Nanobody design against a Bacillales head decoration protein

Target, the head decoration protein: MAESLIQTNSVTFDNLIAGHSEIVTDGITLKAGQAYLKGSVIGLTTATPKGSLVDSTKSDGTQTPYGILTEDVDATTADAPGVVYVRGEFNESKLIFGGTDTIATHKKSLRNAGIITRKTKKA

Starting nanobody (VHH): EVQLVESGGGLVQPGGSLRLSCAASGGNIRLYGLGWFRQAPGKEREFVAAIGWLRGRTAYADSVKGRFTISADNSKNTAYLQMNSLKPEDTAVYYCAKILDGEADDWGQGTLVTVSS

A model of the two together, with the target as the first chain:
Amino acid sequence: MAESLIQTNSVTFDNLIAGHSEIVTDGITLKAGQAYLKGSVIGLTTATPKGSLVDSTKSDGTQTPYGILTEDVDATTADAPGVVYVRGEFNESKLIFGGTDTIATHKKSLRNAGIITRKTKKA
Amino acid sequence: EVQLVESGGGLVQPGGSLRLSCAASGGNIRLYGLGWFRQAPGKEREFVAAIGWLRGRTAYADSVKGRFTISADNSKNTAYLQMNSLKPEDTAVYYCAKILDGEADDWGQGTLVTVSS
């Protein structure tokens, strides 16, 4: 059992997290063939669940967001483990999408997945 | 819309060494990988080596492991293929390509490597 969900009430120093709501994470496998940056919005393939950048032009399951990547992961040459936020509040200007997608493409589906996105006042 | 430019090919004797360069521009360089492929006359293009720009993770074809080393200089957006202990079987046109979402594309023009006495 994790000895601490940690972070307590402190404001995040990480420009990706934009609020004080409970943050929930999940471990995933990121699909080989590229790197993925912190803040990448990840969808999972339906057949064998592997994560890649969400892309609304796909039909393999990755067209729908699953979570937001917590740290950079290099899966260029092989599948690699990653951790995504699956609940929380996040700075929408720090999110990264596949293809030509934007926050407008995915804001509703992120909310449906329990992921709130907002602009921070902090700039 | 990644543009890739190979250089460094040439004629070299068996047992010799050669270093290829692939300069990249365009796209989000932190996301894609860079792969080297080669095509000998009359043969299909085959994978040689790949590297991720983010962490420098590498992969090699079995036929070149221990002899070739791929590396990257992120400050110059350039990947290198150091080819040592060259054999006549390494003769080919060497291409670099962008690797994104598991697909190789945006191929460079190729650079010829000839290993011959």

The site consists mostly of target loops: A32 to L37, an acidic stretch from D72 to T77, and K58, with L53 on a strand. All structures and binding effects here are computed, not measured. Numbering is sequential along each chain rather than by an antibody scheme. Mutations are always in the nanobody, and each design is compared with the working design, the best so far.

G52->R replaces a CDR2 glycine that grazes target D74 and T76. Predicted affinity falls sharply, and no reliable complex is modelled. Despite the acid nearby, there is probably no room for arginine.

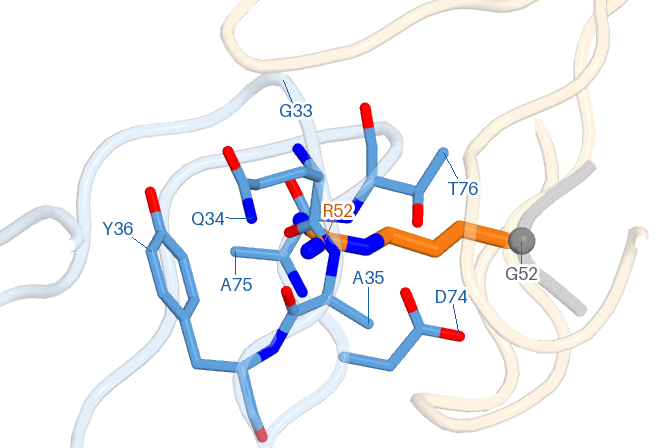
G52->R laid onto the starting pose near target D74 and T76, with the old residue gray, the new orange and the target blue. In every panel, a dashed line is a polar contact in that particular model; the text goes by what most predictions agree on, which may be fewer bonds.

L31->R + R55->S changes a CDR1 leucine that rests on target L37 and pairs backbones with A35, and a CDR2 arginine that lies against target D74 and hydrogen-bonds to it through the backbone. The design is predicted to bind far worse, with no dependable pose. A charge beside target L37 or lost packing at D74 could be responsible.

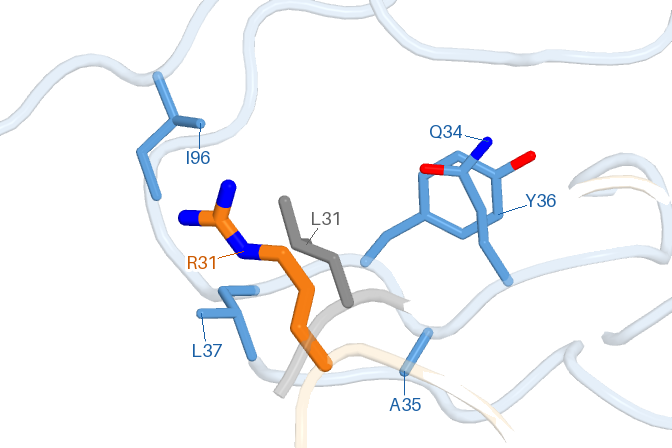
L31->R beside target A35 and L37.

N28->A + L31->F alters two CDR1 neighbors of target L37, the asparagine only brushing it. Predicted affinity falls steeply and the pose becomes uncertain. The ring may be too bulky, though its effect is not isolated.

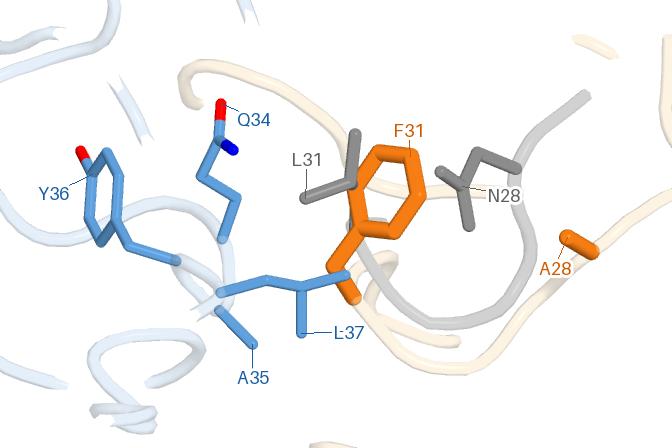
N28->A + L31->F near target Q34 to L37.

L31->G + L54->F pairs the same CDR1 position with a CDR2 leucine that lies across target A35, L37, D72 and D74. Binding is predicted to be much worse, and no clear pose emerges. Glycine removes a nonpolar contact, while phenylalanine may crowd the other.

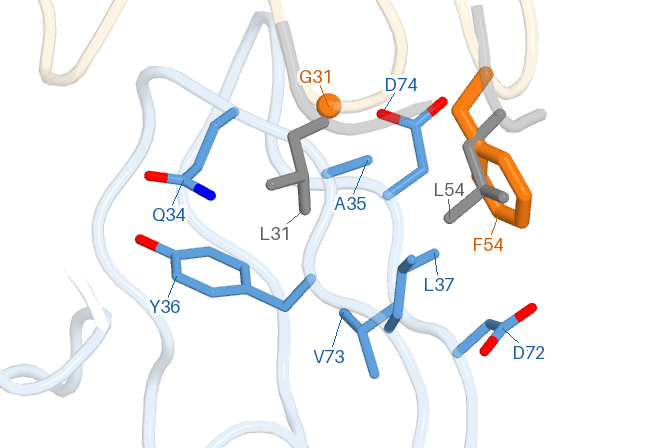
L31->G + L54->F with target A35, L37, D72 and D74.

R55->N + L100->I changes the arginine on target D74 and a CDR3 leucine resting against target Q34. Predicted affinity falls a long way, leaving no trustworthy pose. Losing a positive charge beside the acidic loop may contribute, but the two mutations cannot be separated.

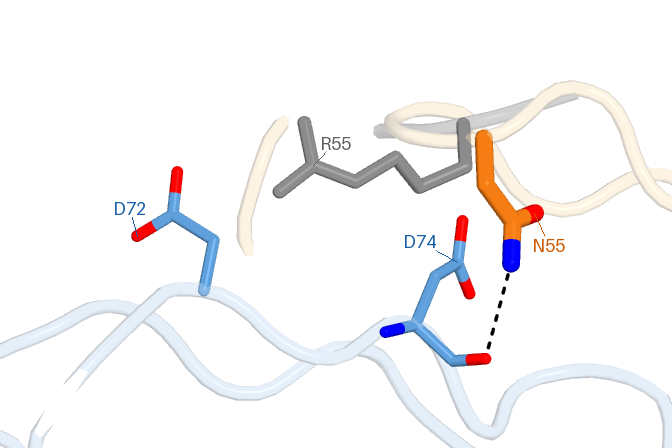
R55->N near target D72 and D74.

L54->F + D101->N combines the leucine spanning both target loops with a CDR3 aspartate, which forms salt bridges to target K31 and K58 and backbone hydrogen bonds with G33 and Q34. This design is predicted to bind far worse and cannot be placed reliably. Neutral asparagine cannot form salt bridges, and the ring may also fit poorly.

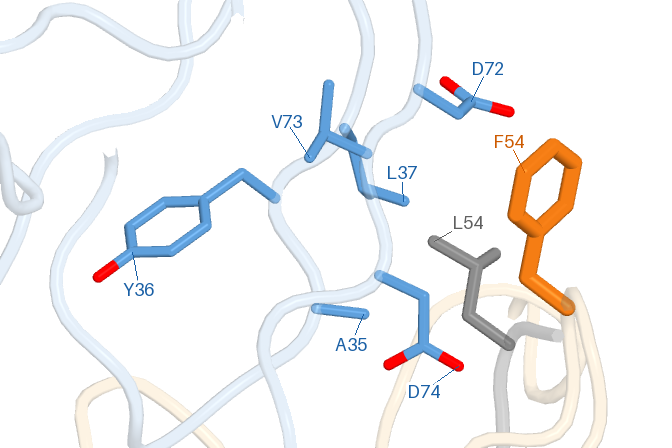
L54->F among target A35, L37, D72 and D74.

R30->N + R55->Q removes the CDR1 arginine that touches target L37 and forms a salt bridge to D72, along with the arginine on target D74. Predicted affinity falls. N30 still touches target L37 and Q55 keeps the D74 contacts, so the missing salt bridge and reduced positive charge are the likely cost.

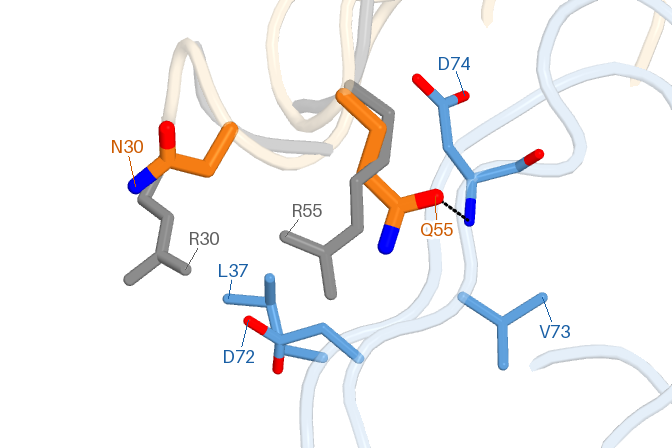
R30->N + R55->Q near target L37, D72 and D74.

D101->Y changes only the aspartate paired with target K31 and K58. The result is a large fall in predicted affinity and an unresolved pose. As with asparagine, the negative charge is gone, which suggests that the lysines favor an acid here.

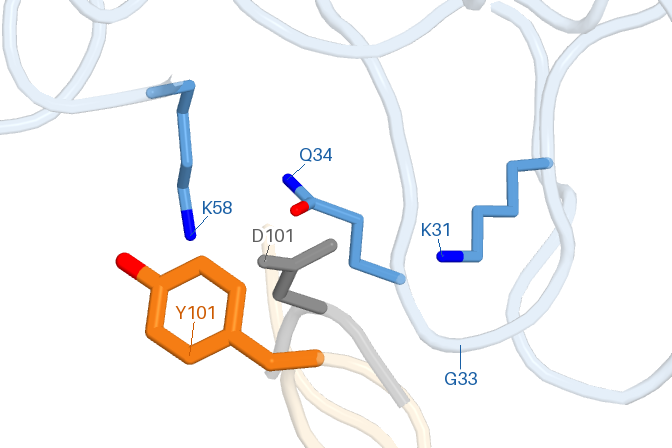
D101->Y near target K31, G33, Q34 and K58.

L31->F + I99->Q changes the leucine on target L37 and a CDR3 isoleucine lying against target G33. The design is predicted to bind much worse, with no convincing pose. Both designs carrying F31 fare badly, consistent with crowding, although polar glutamine may share the blame.

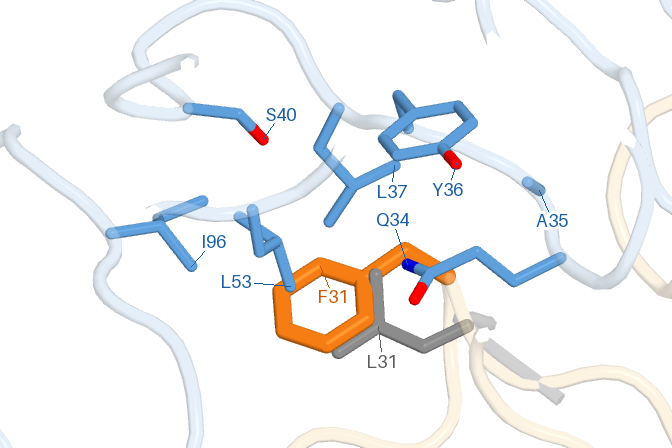
L31->F near target A35, Y36 and L37.

L31->V + L34->I shortens the leucine at target A35 and L37 and swaps a CDR1 leucine that has no lasting target contact. Predicted affinity rises sharply, and this becomes the working design. V31 keeps the leucine's contacts and adds target Q34, while nanobody I34 still makes no steady contact. A compact nonpolar side chain may seat the backbone better, or I34 may help shape the loop.

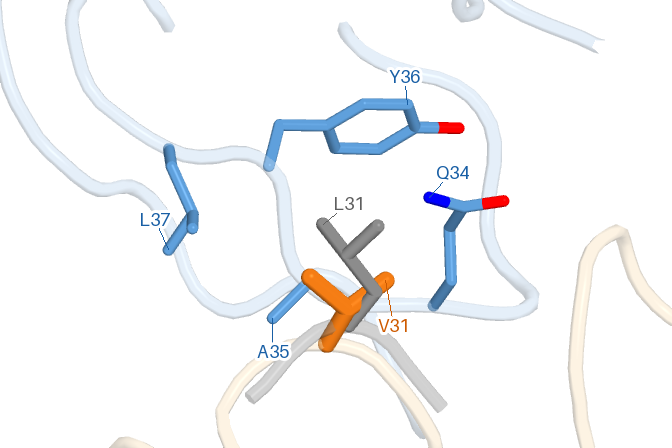
L31->V beside target Q34, A35 and L37.

N28->Q + I99->L lengthens the asparagine at the edge of target L37 and rearranges the isoleucine on target G33. The design is predicted to bind worse. Q28 remains peripheral and L99 only skims the glycine, suggesting that isoleucine's branching matters for close packing.

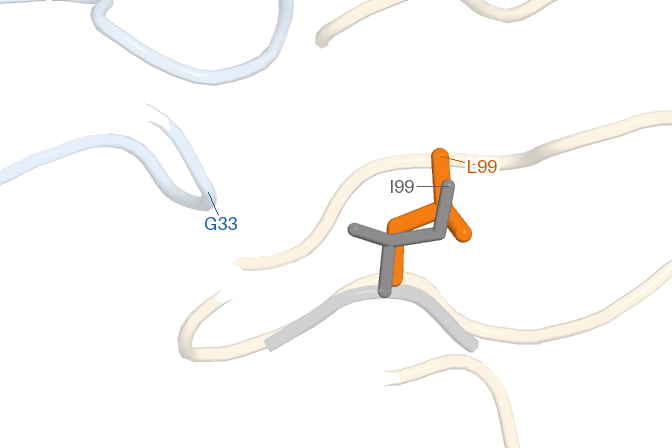
I99->L beside target G33.

R57->H + L100->Y replaces a CDR2 arginine that lies against target D74 and hydrogen-bonds to its backbone, plus the leucine on target Q34. Predicted affinity rises, and both mutations enter the working design. H57 keeps the hydrogen bond without the packing, and Y100 rests on target Q34, which loses its contact with V31 and its hydrogen bond with D101. The ring may cover Q34 better, but the contacts do not explain the gain.

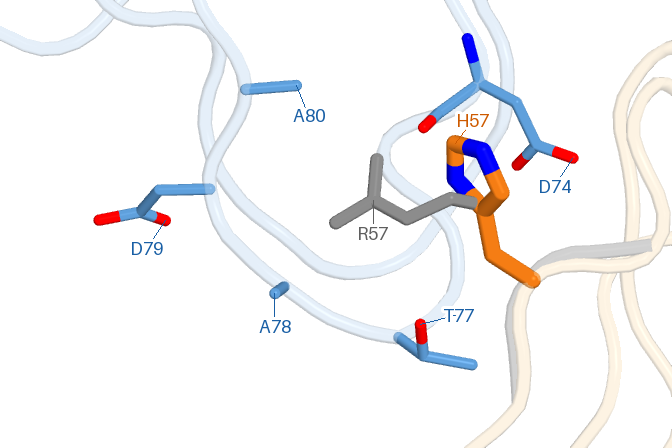
R57->H near target D74 and T77.

W53->F shrinks a CDR2 aromatic that only grazes target D74. The design is predicted to bind better and becomes the working design. F53 is just as peripheral, but I99 now reaches target T76, so the smaller ring may let neighboring loops settle closer.

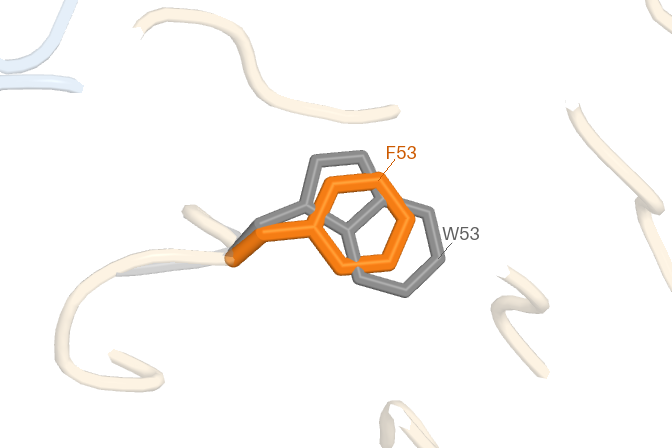
W53->F, with no target residue close enough to be drawn.

L54->Y changes the leucine now resting on target A35, L37 and D74. Predicted affinity falls steeply. Tyrosine gains contact and a hydrogen bond with target D72 but leaves L37, while H57 loses its hydrogen bond and I99 loses target T76. The ring probably shifts the interface, in line with the phenylalanine designs.

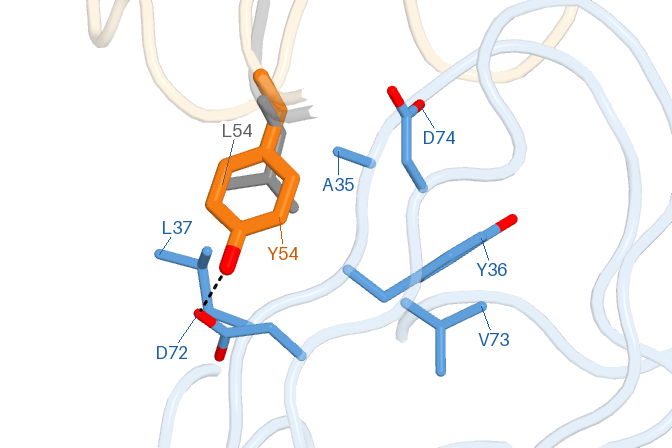
L54->Y among target A35, L37, D72 and D74.

T58->L replaces a CDR2 threonine in faint contact with target T77. Binding is predicted to be worse. L58 makes a backbone hydrogen bond to target T77, R55 reaches target D72, and H57 lies against target D74, now bonding through its own backbone instead of to the target's. These added contacts do not account for the loss.

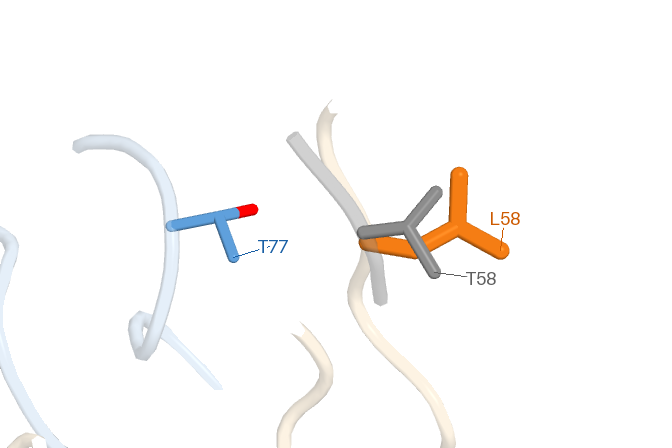
T58->L beside target T77.

L54->T + Y100->R changes the leucine on target A35, L37 and D74, and the tyrosine that covers target Q34 and now pairs backbones with G33. Predicted affinity falls heavily, with no reliable pose. Threonine may be too short to span both loops, and arginine may be unwelcome near the target's lysines.

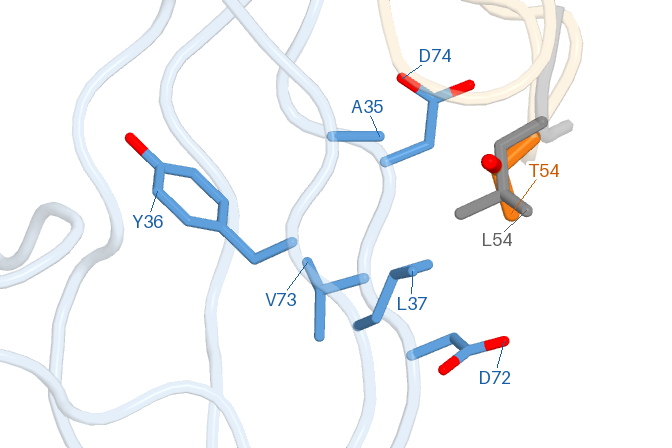
L54->T laid onto the working design's pose, near target A35, L37 and D74.

I99->N makes the residue against target G33 and T76 polar. The design is predicted to bind worse. N99 hardly reaches G33 and leaves T76, and Y100 loses its backbone bond to G33, although H57 gains packing against target D74. Isoleucine's nonpolar bulk probably steadies this part of CDR3.

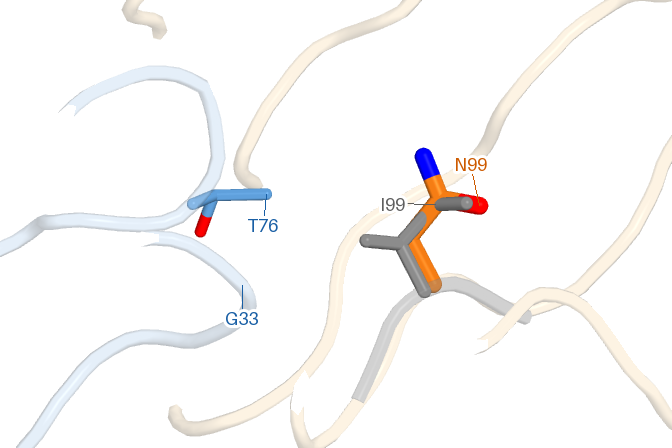
I99->N near target G33 and T76.

I99->R + Y100->F changes that isoleucine and the neighboring tyrosine on target G33 and Q34. Predicted affinity falls sharply. R99 only brushes target G33, and F100 keeps Q34 but not the backbone bond, while H57 again lies against target D74. The resemblance to I99->N points to position 99, though the lost hydroxyl may also count.

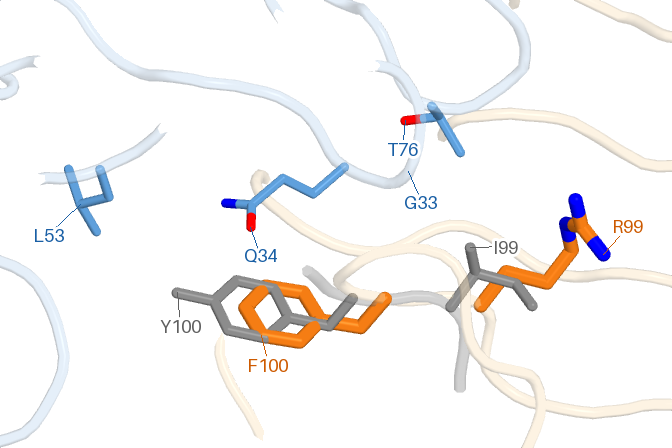
I99->R + Y100->F near target G33, Q34 and T76.

The best design overall carries L31->V + L34->I + W53->F + R57->H + L100->Y. It is predicted to bind far better than the starting nanobody, and its interface is modelled with confidence.

Final nanobody: EVQLVESGGGLVQPGGSLRLSCAASGGNIRVYGIGWFRQAPGKEREFVAAIGFLRGHTAYADSVKGRFTISADNSKNTAYLQMNSLKPEDTAVYYCAKIYDGEADDWGQGTLVTVSS

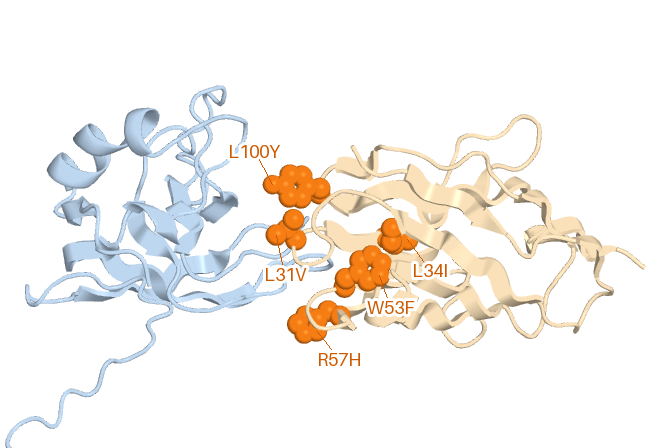
The final complex, with the target pale blue, the nanobody pale orange and the changed side chains as orange spheres.

On the target's G33 to L37 loop, the predictions favor backbone pairing supported by well-fitted nonpolar side chains. Nanobody V31, introduced together with I34, pairs with target A35 and touches L37. In CDR3, the backbone of positions 100 to 102 bonds to target G33, I99 rests against target G33 and T76, and Y100 covers target Q34. Leucine at nanobody position 54 links target A35 and L37 to the acidic loop.

Around this core, the predictions favor complementary charges: nanobody R30 at target D72 and nanobody D101 at target K58. Nanobody R55 and H57 hydrogen-bond with target D74, and nanobody A59 sits against target T77. Phenylalanine is preferred to tryptophan at nanobody position 53.

The single mutations argue against arginine at nanobody position 52, tyrosine at 54 or 101, leucine at 58 and asparagine at 99. Paired mutations add weaker warnings against large residues or glycine at 31, other replacements at 54 and 99, and losing the charges at 30, 55 and 101. An extra hydrogen bond does not by itself raise predicted affinity, and it seems a poor trade when the nonpolar fit is disturbed.